Supplementary note: modelled effects of mutations in an antibody Fv directed at an AbiEi family antitoxin domain protein

The target was a type IV toxin-antitoxin system AbiEi family antitoxin domain-containing protein from Corynebacterium hesseae, and the sequence used may be one domain of it. In such systems, an antitoxin counteracts a partner toxin made by the same cell. The binder was an antibody Fv, written here with the prefixes H: for the heavy chain and L: for the light chain. Residues were numbered sequentially along each chain as shown, not by an antibody scheme.

Target sequence: MKAWTTAELREMGLSKEAIRRKLRAGKLFRVHRGIYSDEWSPLAVARALAHGLSRIHFTGKTAREIHLGRKLTFPLEAEGPRTLKGKNFEVTHSRLSATTKVNDLPVVQVLWAARRLAGLESLVLRPS

Starting Fv: VH: QVQLQESGPGLVAPSQSLSITCTVSGFSLTDYDVNWVRQPPGKGLEWLGMILLDGDAYYNSALKSRLSISKDNSKSQVFLKMNSLHTDDTARYYCARDESEGMDYWGQGTTLTVSS VL: DIVLTQSPASLSASVGETVTITCRASGNIKKKLAWYQQKQGKSPQLLVYYASKLADGVPSRFSGSGSGTQYSLKINSLQPEDFGSYYCQHLDSDLGTFGGGTKLEIK

In silico complex, binder last:
């Protein structure tokens, strides 16, 4: 499961036409403008978004799935420097969030008190 | 061979709506994204938004409530609509092809004047 | 939002001089920055993409550099056709911000 920006693919020697041929052949997937993955799954898309978009981190149900070690599901929920809606993901604007990494994914921190109290049923996640 | 051409109303009264059409040739709208950019007289460039090859549109946050971008792939046309015009919306409006790293082909632009 | 601060706002120079125009981003833009030239009365033209790569047909006297938050466009040995306005742009899927522009005039 690998992700690239357009510039990274071009640096590897792929022409713009070669990139378009791979997309048509289903050998490369465009996750978003300038962001590509060799695989199409919620996890592959999450990794590609984190690789290609500036300063995003996962939140909401996606953060719950990440922290609980569950399978990710579309649509992905994230926070970032401005609001962005795609077909398979939604980024909300956030100025203040404490973040961490879990499974190499940037994600909001779980409040320690909520984790202790909610450990049997759910996590309480930091609001945006 | 790659060409973009904007077509719009030229003169519009305040509070009315703008509709500009970008007609493209030499490439397919299913393969490229298209941006809209404007330039007020004597001023710099302002990004308005873009429409992706799959039809999703994104907008400048300051203008988002007034903008709509759509396209018709079969007619090779991209559409910009802007509501509630102000005199400050007087500008030259461009469409440009997006190669994910920059806008490599631009139209000539079309001038919109918002005046009573 | 990412804000691009371009400097200087205007610049006078003679043919044959070397000039440098700068573009500072309010956050790390990971080299996702382009430079455009706009001659009076014409549409902008792409000069540089991904901070340092020349677009097709652009003379080698143009060069771009930078990373993180600091970027520059250098024009060696200015020619008469180089006078005009220059814009940096950060274009991401969620943002298409332009710098304020630099007007390059003949001294």
């Amino acid at each position: 499961m690998k992700a690239w920006t357009t510039a990274e693919l071009r640096e590897m020697g792929l022409s713009k036409e070669a990139i378009r041929r791979k997309l048509r052949a289903g050998k490369l997937f465009r996750v978003h403008r300038g962001i590509y993955s060799d695989e199409w799954s919620p996890l592959a898309v999450a990794r590609a978004l984190a690789h290609g978009l500036s300063r995003i981190h996962f939140t909401g149900k996606t953060a719950r799935e990440i922290h609980l070690g569950r399978k990710l599901t579309f649509p992905l929920e994230a926070e970032g420097p401005r609001t962005l809606k795609g077909k398979n993901f939604e980024v909300t604007h956030s100025r203040l969030s404490a973040t961490t990494k879990v499974n190499d994914l940037p994600v909001v921190q779980v409040l320690w008190a909520a984790r202790r109290l909610a450990g049997l049923e759910s996590l309480v996640l930091r609001p945006s | 061979q790659v060409q973009l051409q904007e077509s719009g109303p030229g003169l519009v009264a305040p509070s009315q709506s703008l509709s500009i059409t970008c007609t493209v040739s030499g490439f397919s709208l299913t393969d490229y994204d298209v941006n809209w950019v404007r330039q007020p007289p004597g001023k710099g460039l302002e990004w308005l938004g873009m429409i992706l090859l799959d039809g999703d549109a994104y907008y400048n946050s300051a203008l988002k409530s007034r903008l709509s971008i759509s396209k018709d792939n079969s007619k090779s046309q991209v559409f910009l609509k802007m509501n509630s015009l102000h005199t400050d919306d007087t500008a030259r409006y461009y469409c440009a092809r997006d190669e994910s790293e920059g806008m490599d082909y631009w139209g000539q632009g079309t001038t919109l004047t918002v005046s009573s | 939002d990412i804000v691009l601060t371009q400097s200087p706002a205007s610049l006078s120079a003679s043919v044959g001089e070397t000039v440098t125009i700068t573009c500072r981003a309010s956050g790390n833009i990971k080299k996702k920055l382009a430079w455009y030239q706009q001659k009076q009365g014409k549409s902008p033209q792409l000069l540089v993409y991904y901070a340092s790569k020349l677009a097709d047909g652009v003379p080698s006297r143009f060069s771009g550099s930078g990373s993180g938050t600091q970027y520059s466009l250098k024009i060696n040995s200015l020619q008469p056709e180089d006078f005009g306005s220059y814009y940096c742009q950060h274009l991401d899927s969620d943002l298409g911000t332009f710098g304020g522009g630099t007007k390059l005039e003949i001294k």

The site considered on the target combined helical residues (Thr6, Ala7, Arg10, Glu11, Lys16, Glu17, Arg20, Leu23 and Arg24), strand residues (Arg30, His32, Tyr36, Leu84, Lys85 and Gly86) and loop residues (Arg33, Gly34, Leu53, Ser54, Arg82, Thr83 and Lys87). It was rich in arginine and lysine, and therefore strongly positive. Structures and binding effects alike were computed, by a structure prediction model and its scoring of the interface; none was measured. Each variant was compared with the incumbent, the best design up to that point.

The first variant carried aspartate in place of H:Ser100, in CDR-H3. The starting Fv had no confidently predicted pose, so no contacts could be assigned to the serine. The variant was predicted to improve binding by a large margin and became the incumbent. H:Asp100 was modelled in a salt bridge with target Arg30, in hydrogen bonds with Thr6 and Tyr36, and in a backbone hydrogen bond to Arg33. The added negative charge probably suited this basic pocket.

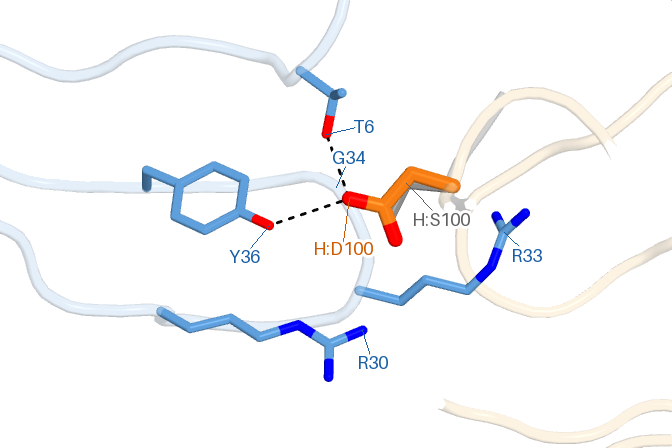
Close-up of aspartate (orange) in place of H:Ser100 (gray), with target residues Thr6, Arg30, Arg33, Gly34 and Tyr36 in blue. Throughout, dashed lines are the polar contacts of just the one model drawn; some don't hold up in repeat predictions, and the text doesn't count them.

Next came glutamate in place of H:Tyr58, in CDR-H2. The tyrosine had lain against target His32 and Leu84, and its side chain had hydrogen-bonded to the backbone of Lys85. This variant was expected to be a weaker binder, and the incumbent was retained. H:Glu58 made only marginal contact with His32 and Leu84. A new salt bridge between H:Asp31 and Arg24 did not make up the difference, perhaps because glutamate lacks the aromatic surface of tyrosine.

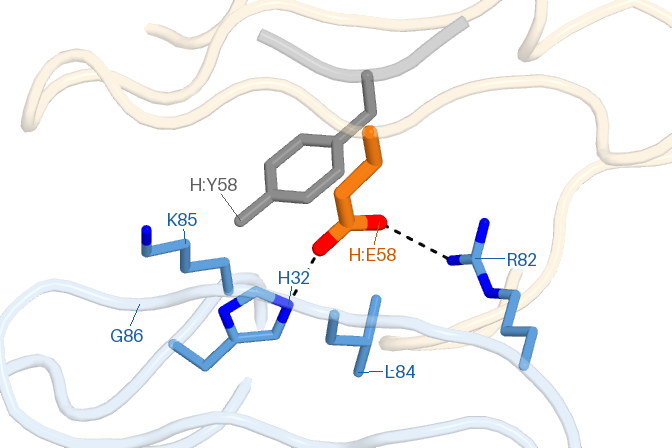
Close-up of glutamate in place of H:Tyr58, with target residues His32, Leu84 and Lys85 among those drawn.

Glycine was then placed at H:Asp54, also in CDR-H2, where the aspartate had packed against target Lys87 and formed a backbone hydrogen bond to it. Predicted binding was essentially unchanged, and the incumbent stayed in place. The backbone hydrogen bond survived, which may explain why loss of the side chain cost so little; H:Glu99 also gained a salt bridge with Lys16.

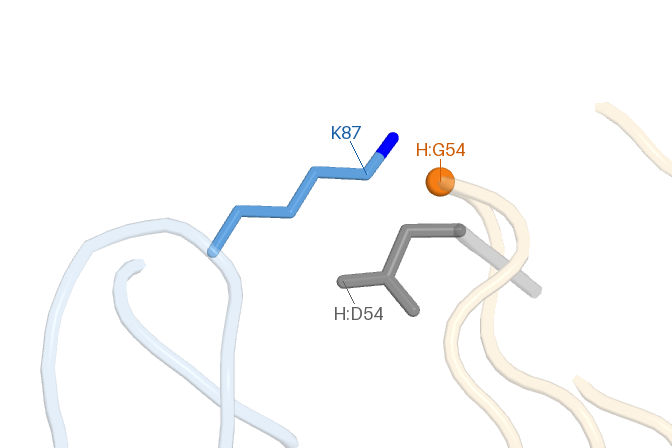
Close-up of glycine in place of H:Asp54, with target residue Lys87.

In the light chain, isoleucine replaced L:Tyr49, a framework residue that had packed against target Arg10. In silico, the variant performed on a par with the incumbent, which was kept. Isoleucine still covered Arg10, so its nonpolar bulk was apparently an adequate substitute, although the H:Asp54 backbone hydrogen bond to Lys87 was lost.

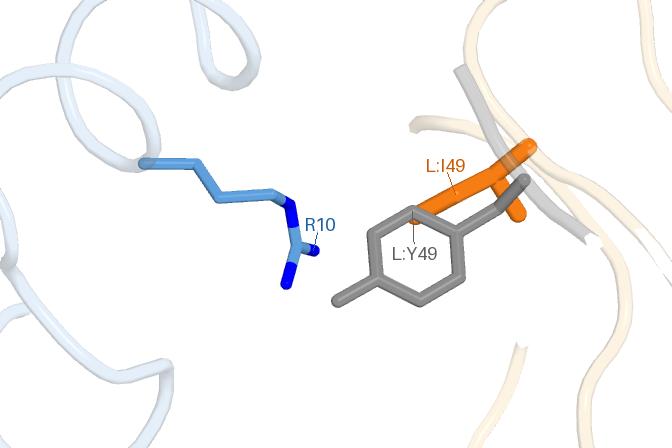
Close-up of isoleucine in place of L:Tyr49, with target residue Arg10.

Aspartate in place of L:Leu91, in CDR-L3, tested a position where the leucine had made only slight contact with target Arg33. No clear change in binding was predicted, and the incumbent was not replaced. L:Asp91 formed a salt bridge with Arg33, as expected of opposite charges, while L:Asp92 and L:Ser93 gained hydrogen bonds. On the heavy chain, however, H:Leu52 lost its packing on Arg33 and H:Asp54 its bond to Lys87, which may have offset the gains.

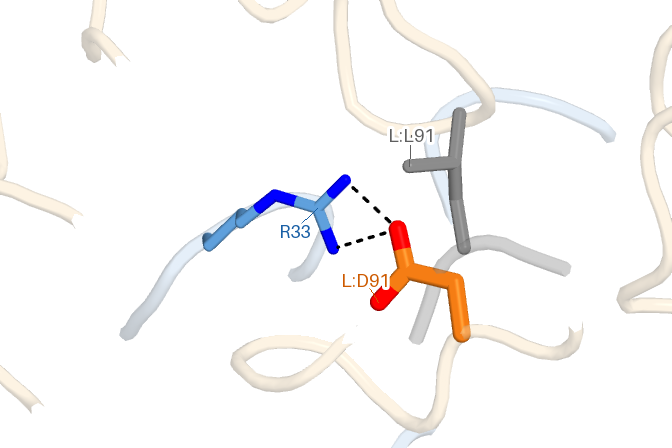
Close-up of aspartate in place of L:Leu91, with target residue Arg33.

The following variant had tryptophan in place of H:Asp98, a CDR-H3 residue that had formed a salt bridge with target Arg33. It underperformed the incumbent in silico by a wide margin and was set aside. No confident pose remained from which to read new contacts. Tryptophan carries no negative charge to pair with Arg33, which is a likely part of the cause.

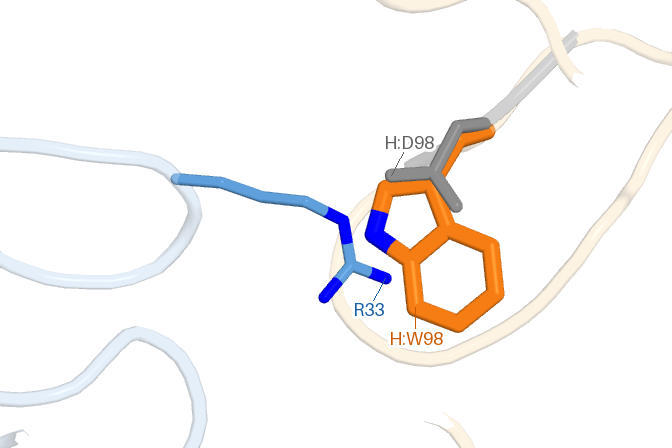
Close-up of tryptophan in place of H:Asp98, laid onto the earlier design's pose, with target residue Arg33.

Tyrosine was introduced in place of H:Leu52, in CDR-H2, which had packed against target Arg33. The incumbent held its place, as this variant was predicted to impair binding. The tyrosine itself was well occupied, packing on His32 and Arg33 and hydrogen-bonding to His32. Yet H:Tyr58 lost its packing on His32, H:Asp100 its salt bridge with Arg30, and H:Asp54 its bond to Lys87. The larger side chain may have disturbed its neighbours.

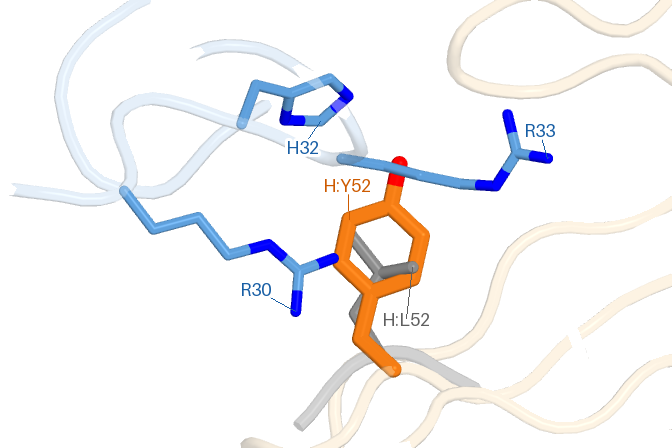
Close-up of tyrosine in place of H:Leu52, with target residues Arg30, His32 and Arg33.

H:Tyr58 was revisited, this time with valine. In the incumbent the tyrosine still packed on target His32 and Leu84 and bonded to the backbone of Lys85. The valine variant was expected to be a far weaker binder and was not adopted. H:Val58 made no steady contact with the target, and the H:Asp100 salt bridge with Arg30 disappeared. Valine offers neither an aromatic ring nor a polar group, so it could replace neither role of the tyrosine.

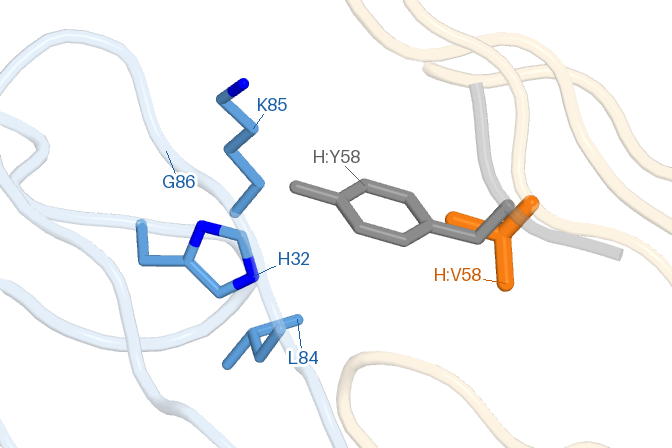
Close-up of valine in place of H:Tyr58, with target residues His32, Leu84, Lys85 and Gly86.

At L:Asp94, in CDR-L3, tyrosine replaced an aspartate that had formed a salt bridge with target Arg82 and packed on Leu84. The two designs were predicted to bind about equally well, so the incumbent remained. L:Tyr94 packed on Leu53, Pro81, Arg82 and Leu84, and its side chain hydrogen-bonded to the backbone of Ser54. Broader aromatic packing seems to have compensated for the lost charge.

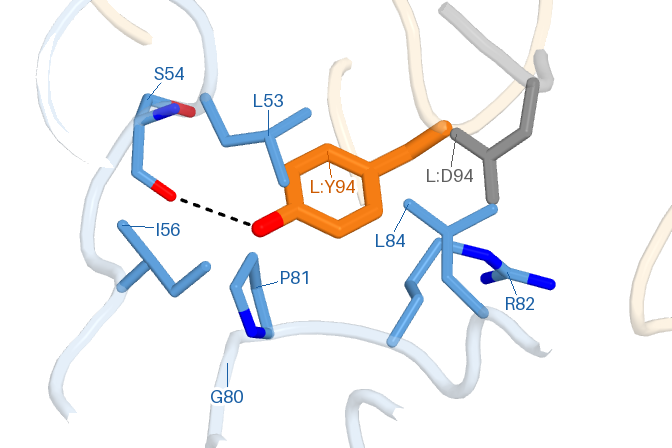
Close-up of tyrosine in place of L:Asp94, with target residues Leu53, Ser54, Pro81, Arg82 and Leu84 among those drawn.

Glutamate in place of H:Asp98 kept the negative charge at the position that had paired with target Arg33, but on a longer side chain. Binding was predicted to be severely impaired, and the incumbent stood. Again no confident pose was obtained. Charge alone was evidently not enough here; the extra length of glutamate may not have been accommodated.

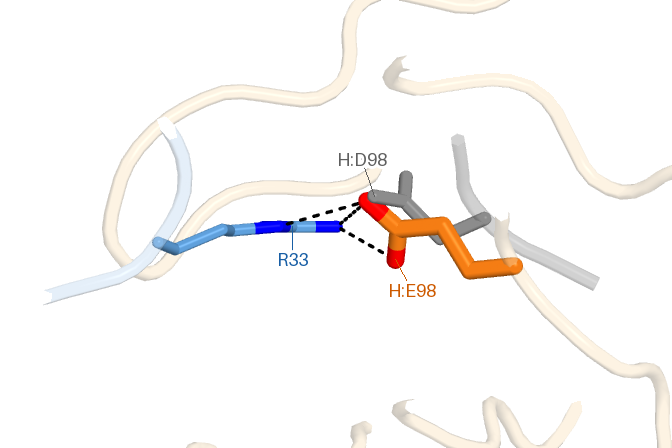
Close-up of glutamate in place of H:Asp98, with target residue Arg33.

The opposite exchange was made at the adjacent residue, with aspartate in place of H:Glu99, which had formed a salt bridge with target Arg10. This variant outperformed the incumbent in silico and took its place. H:Asp99 paired with Lys16 instead. H:Asp100 added a salt bridge with Arg20, and H:Asp31 gained one with Arg24 and a backbone hydrogen bond to Arg20, while some packing by H:Leu52, H:Tyr58 and H:Glu101 was lost. The shorter acid may have allowed a better overall distribution of charge pairs.

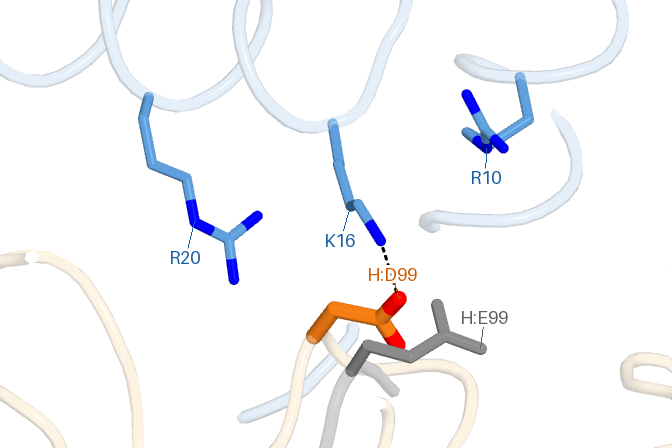
Close-up of aspartate in place of H:Glu99, with target residues Arg10, Lys16 and Arg20.

In this new background, phenylalanine was substituted for L:Leu91, which now packed on target Arg33 and formed a backbone hydrogen bond to it. The variant was expected to be a weaker binder, and the incumbent was unchanged. Phenylalanine still packed on Arg33, but the backbone hydrogen bond was gone, as were the H:Asp31 contacts with Arg20. The bulkier ring may have shifted the local fit, despite a new salt bridge between H:Glu101 and Lys16.

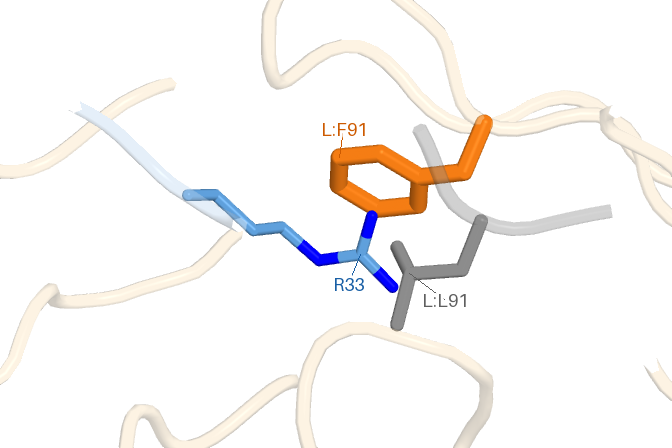
Close-up of phenylalanine in place of L:Leu91, with target residue Arg33.

Tryptophan then took the place of H:Tyr32, in CDR-H1, which had packed on target Arg20. The variant was predicted to improve binding and became the incumbent. H:Trp32 covered both Lys16 and Arg20, and H:Leu52 regained its packing on Arg33, against small losses of packing on Lys85 and Lys87. A larger aromatic surface over the two basic side chains is the simplest explanation.

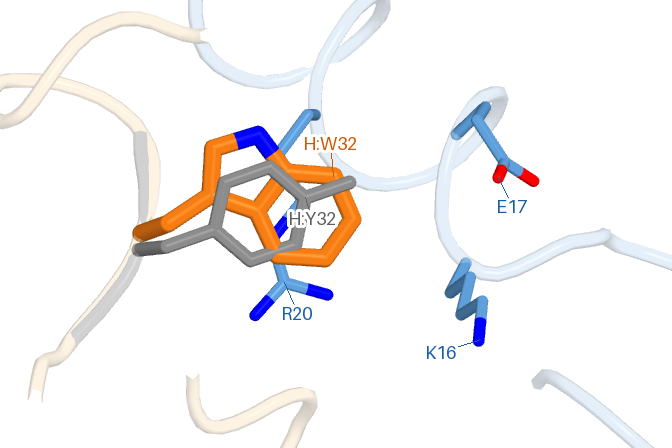
Close-up of tryptophan in place of H:Tyr32, with target residues Lys16, Glu17 and Arg20.

Leucine in place of H:Asp98 again removed the acid that had formed the salt bridge with target Arg33. A much weaker binder was predicted, and the incumbent was kept. H:Leu98 scarcely met Arg33, and H:Asp100 lost its salt bridge with Arg20. Leucine is not much larger than aspartate but has no charge, which points to the need for an acid.

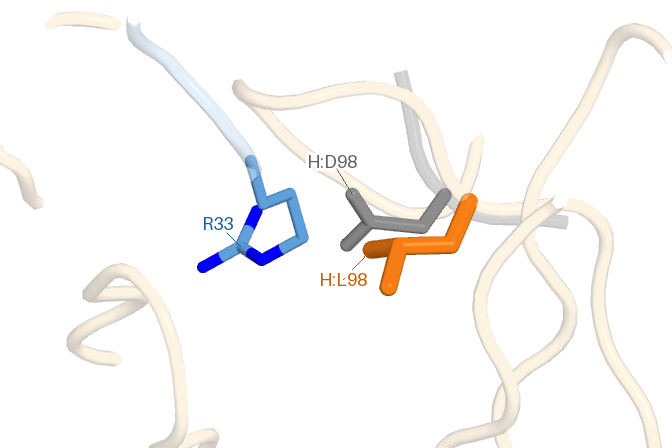
Close-up of leucine in place of H:Asp98, with target residue Arg33.

Serine was next restored in place of H:Asp100, whose contacts by then comprised salt bridges with target Arg20 and Arg30, hydrogen bonds to Thr6 and Tyr36, and a backbone hydrogen bond to Arg33. This reversion underperformed the incumbent by a large margin in silico and was rejected. H:Ser100 retained a hydrogen bond to Thr6 and packed on Arg33, but being uncharged it could form neither salt bridge.

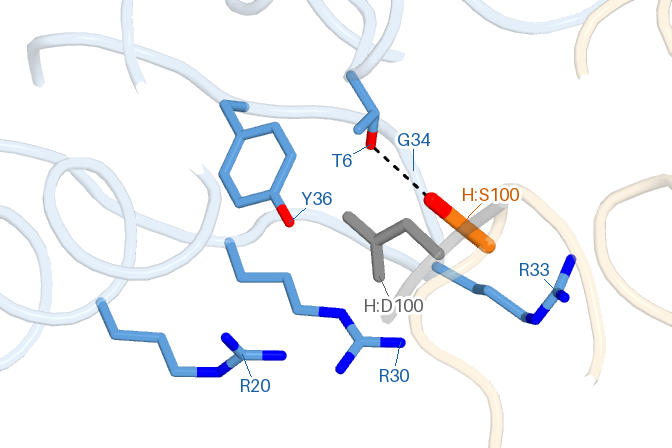
Close-up of serine in place of H:Asp100, with target residues Thr6, Arg20, Arg30, Arg33 and Tyr36 among those drawn.

Tyrosine in place of H:Leu53, in CDR-H2, altered a residue that had packed on target Arg30. Binding was predicted to be impaired, and the variant was not carried forward. H:Tyr53 still packed on Arg30, so its own contact does not explain the result. The losses lay nearby, where H:Asp54 and H:Asp56 gave up a backbone hydrogen bond and a salt bridge with Lys87.

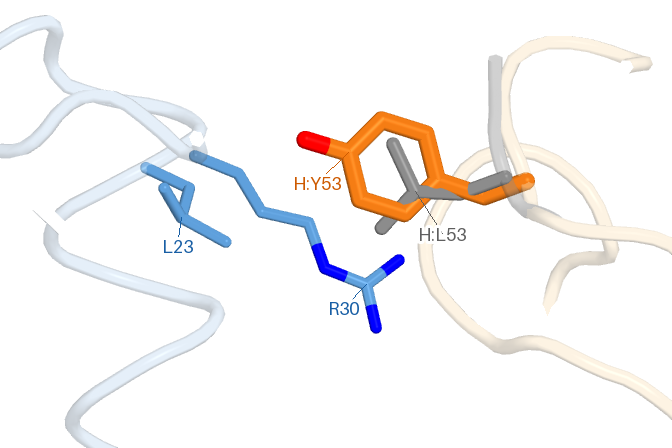
Close-up of tyrosine in place of H:Leu53, with target residues Leu23 and Arg30.

The best design overall was therefore the variant with aspartate at H:100, aspartate at H:99 and tryptophan at H:32. It was predicted to be a far stronger binder than the starting Fv, with a confidently modelled interface.

Final Fv: VH: QVQLQESGPGLVAPSQSLSITCTVSGFSLTDWDVNWVRQPPGKGLEWLGMILLDGDAYYNSALKSRLSISKDNSKSQVFLKMNSLHTDDTARYYCARDDDEGMDYWGQGTTLTVSS VL: DIVLTQSPASLSASVGETVTITCRASGNIKKKLAWYQQKQGKSPQLLVYYASKLADGVPSRFSGSGSGTQYSLKINSLQPEDFGSYYCQHLDSDLGTFGGGTKLEIK

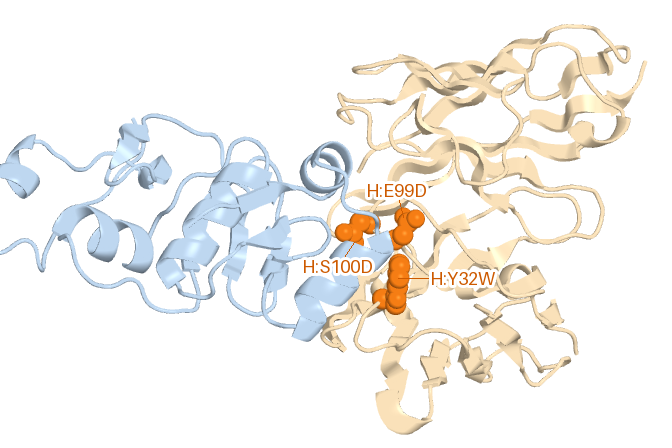
The whole final complex, with the target in pale blue, the binder in pale orange and the side chains that differ from the starting Fv as orange spheres.

Taken together, the predictions favor a binder that meets this basic surface with well-placed acids, above all in CDR-H3. Aspartate at H:100 was supported in both directions, since serine was much poorer before and after the other changes. At H:98 only aspartate served: tryptophan and leucine lacked the charge, and glutamate kept it but failed as badly, so both charge and length appear to matter opposite Arg33. At H:99 aspartate was preferred to glutamate, on the strength of one comparison.

Around these acids, the predictions favor a tyrosine at H:58, which both packs and hydrogen-bonds, and a broad aromatic residue at H:32 over Lys16 and Arg20. Leucine was preferred to tyrosine at H:52 and H:53, where added bulk coincided with lost contacts nearby. Positions H:54, L:49 and L:94 tolerated the single replacement tried at each, although all three were tested before the later changes. L:91 accepted aspartate in the earlier background but not phenylalanine in the later one, so its preference is less certain. What to avoid, on this evidence, is removing or lengthening the acid at H:98, neutralizing H:100, stripping the ring from H:58, and assuming that a new contact outweighs those it displaces.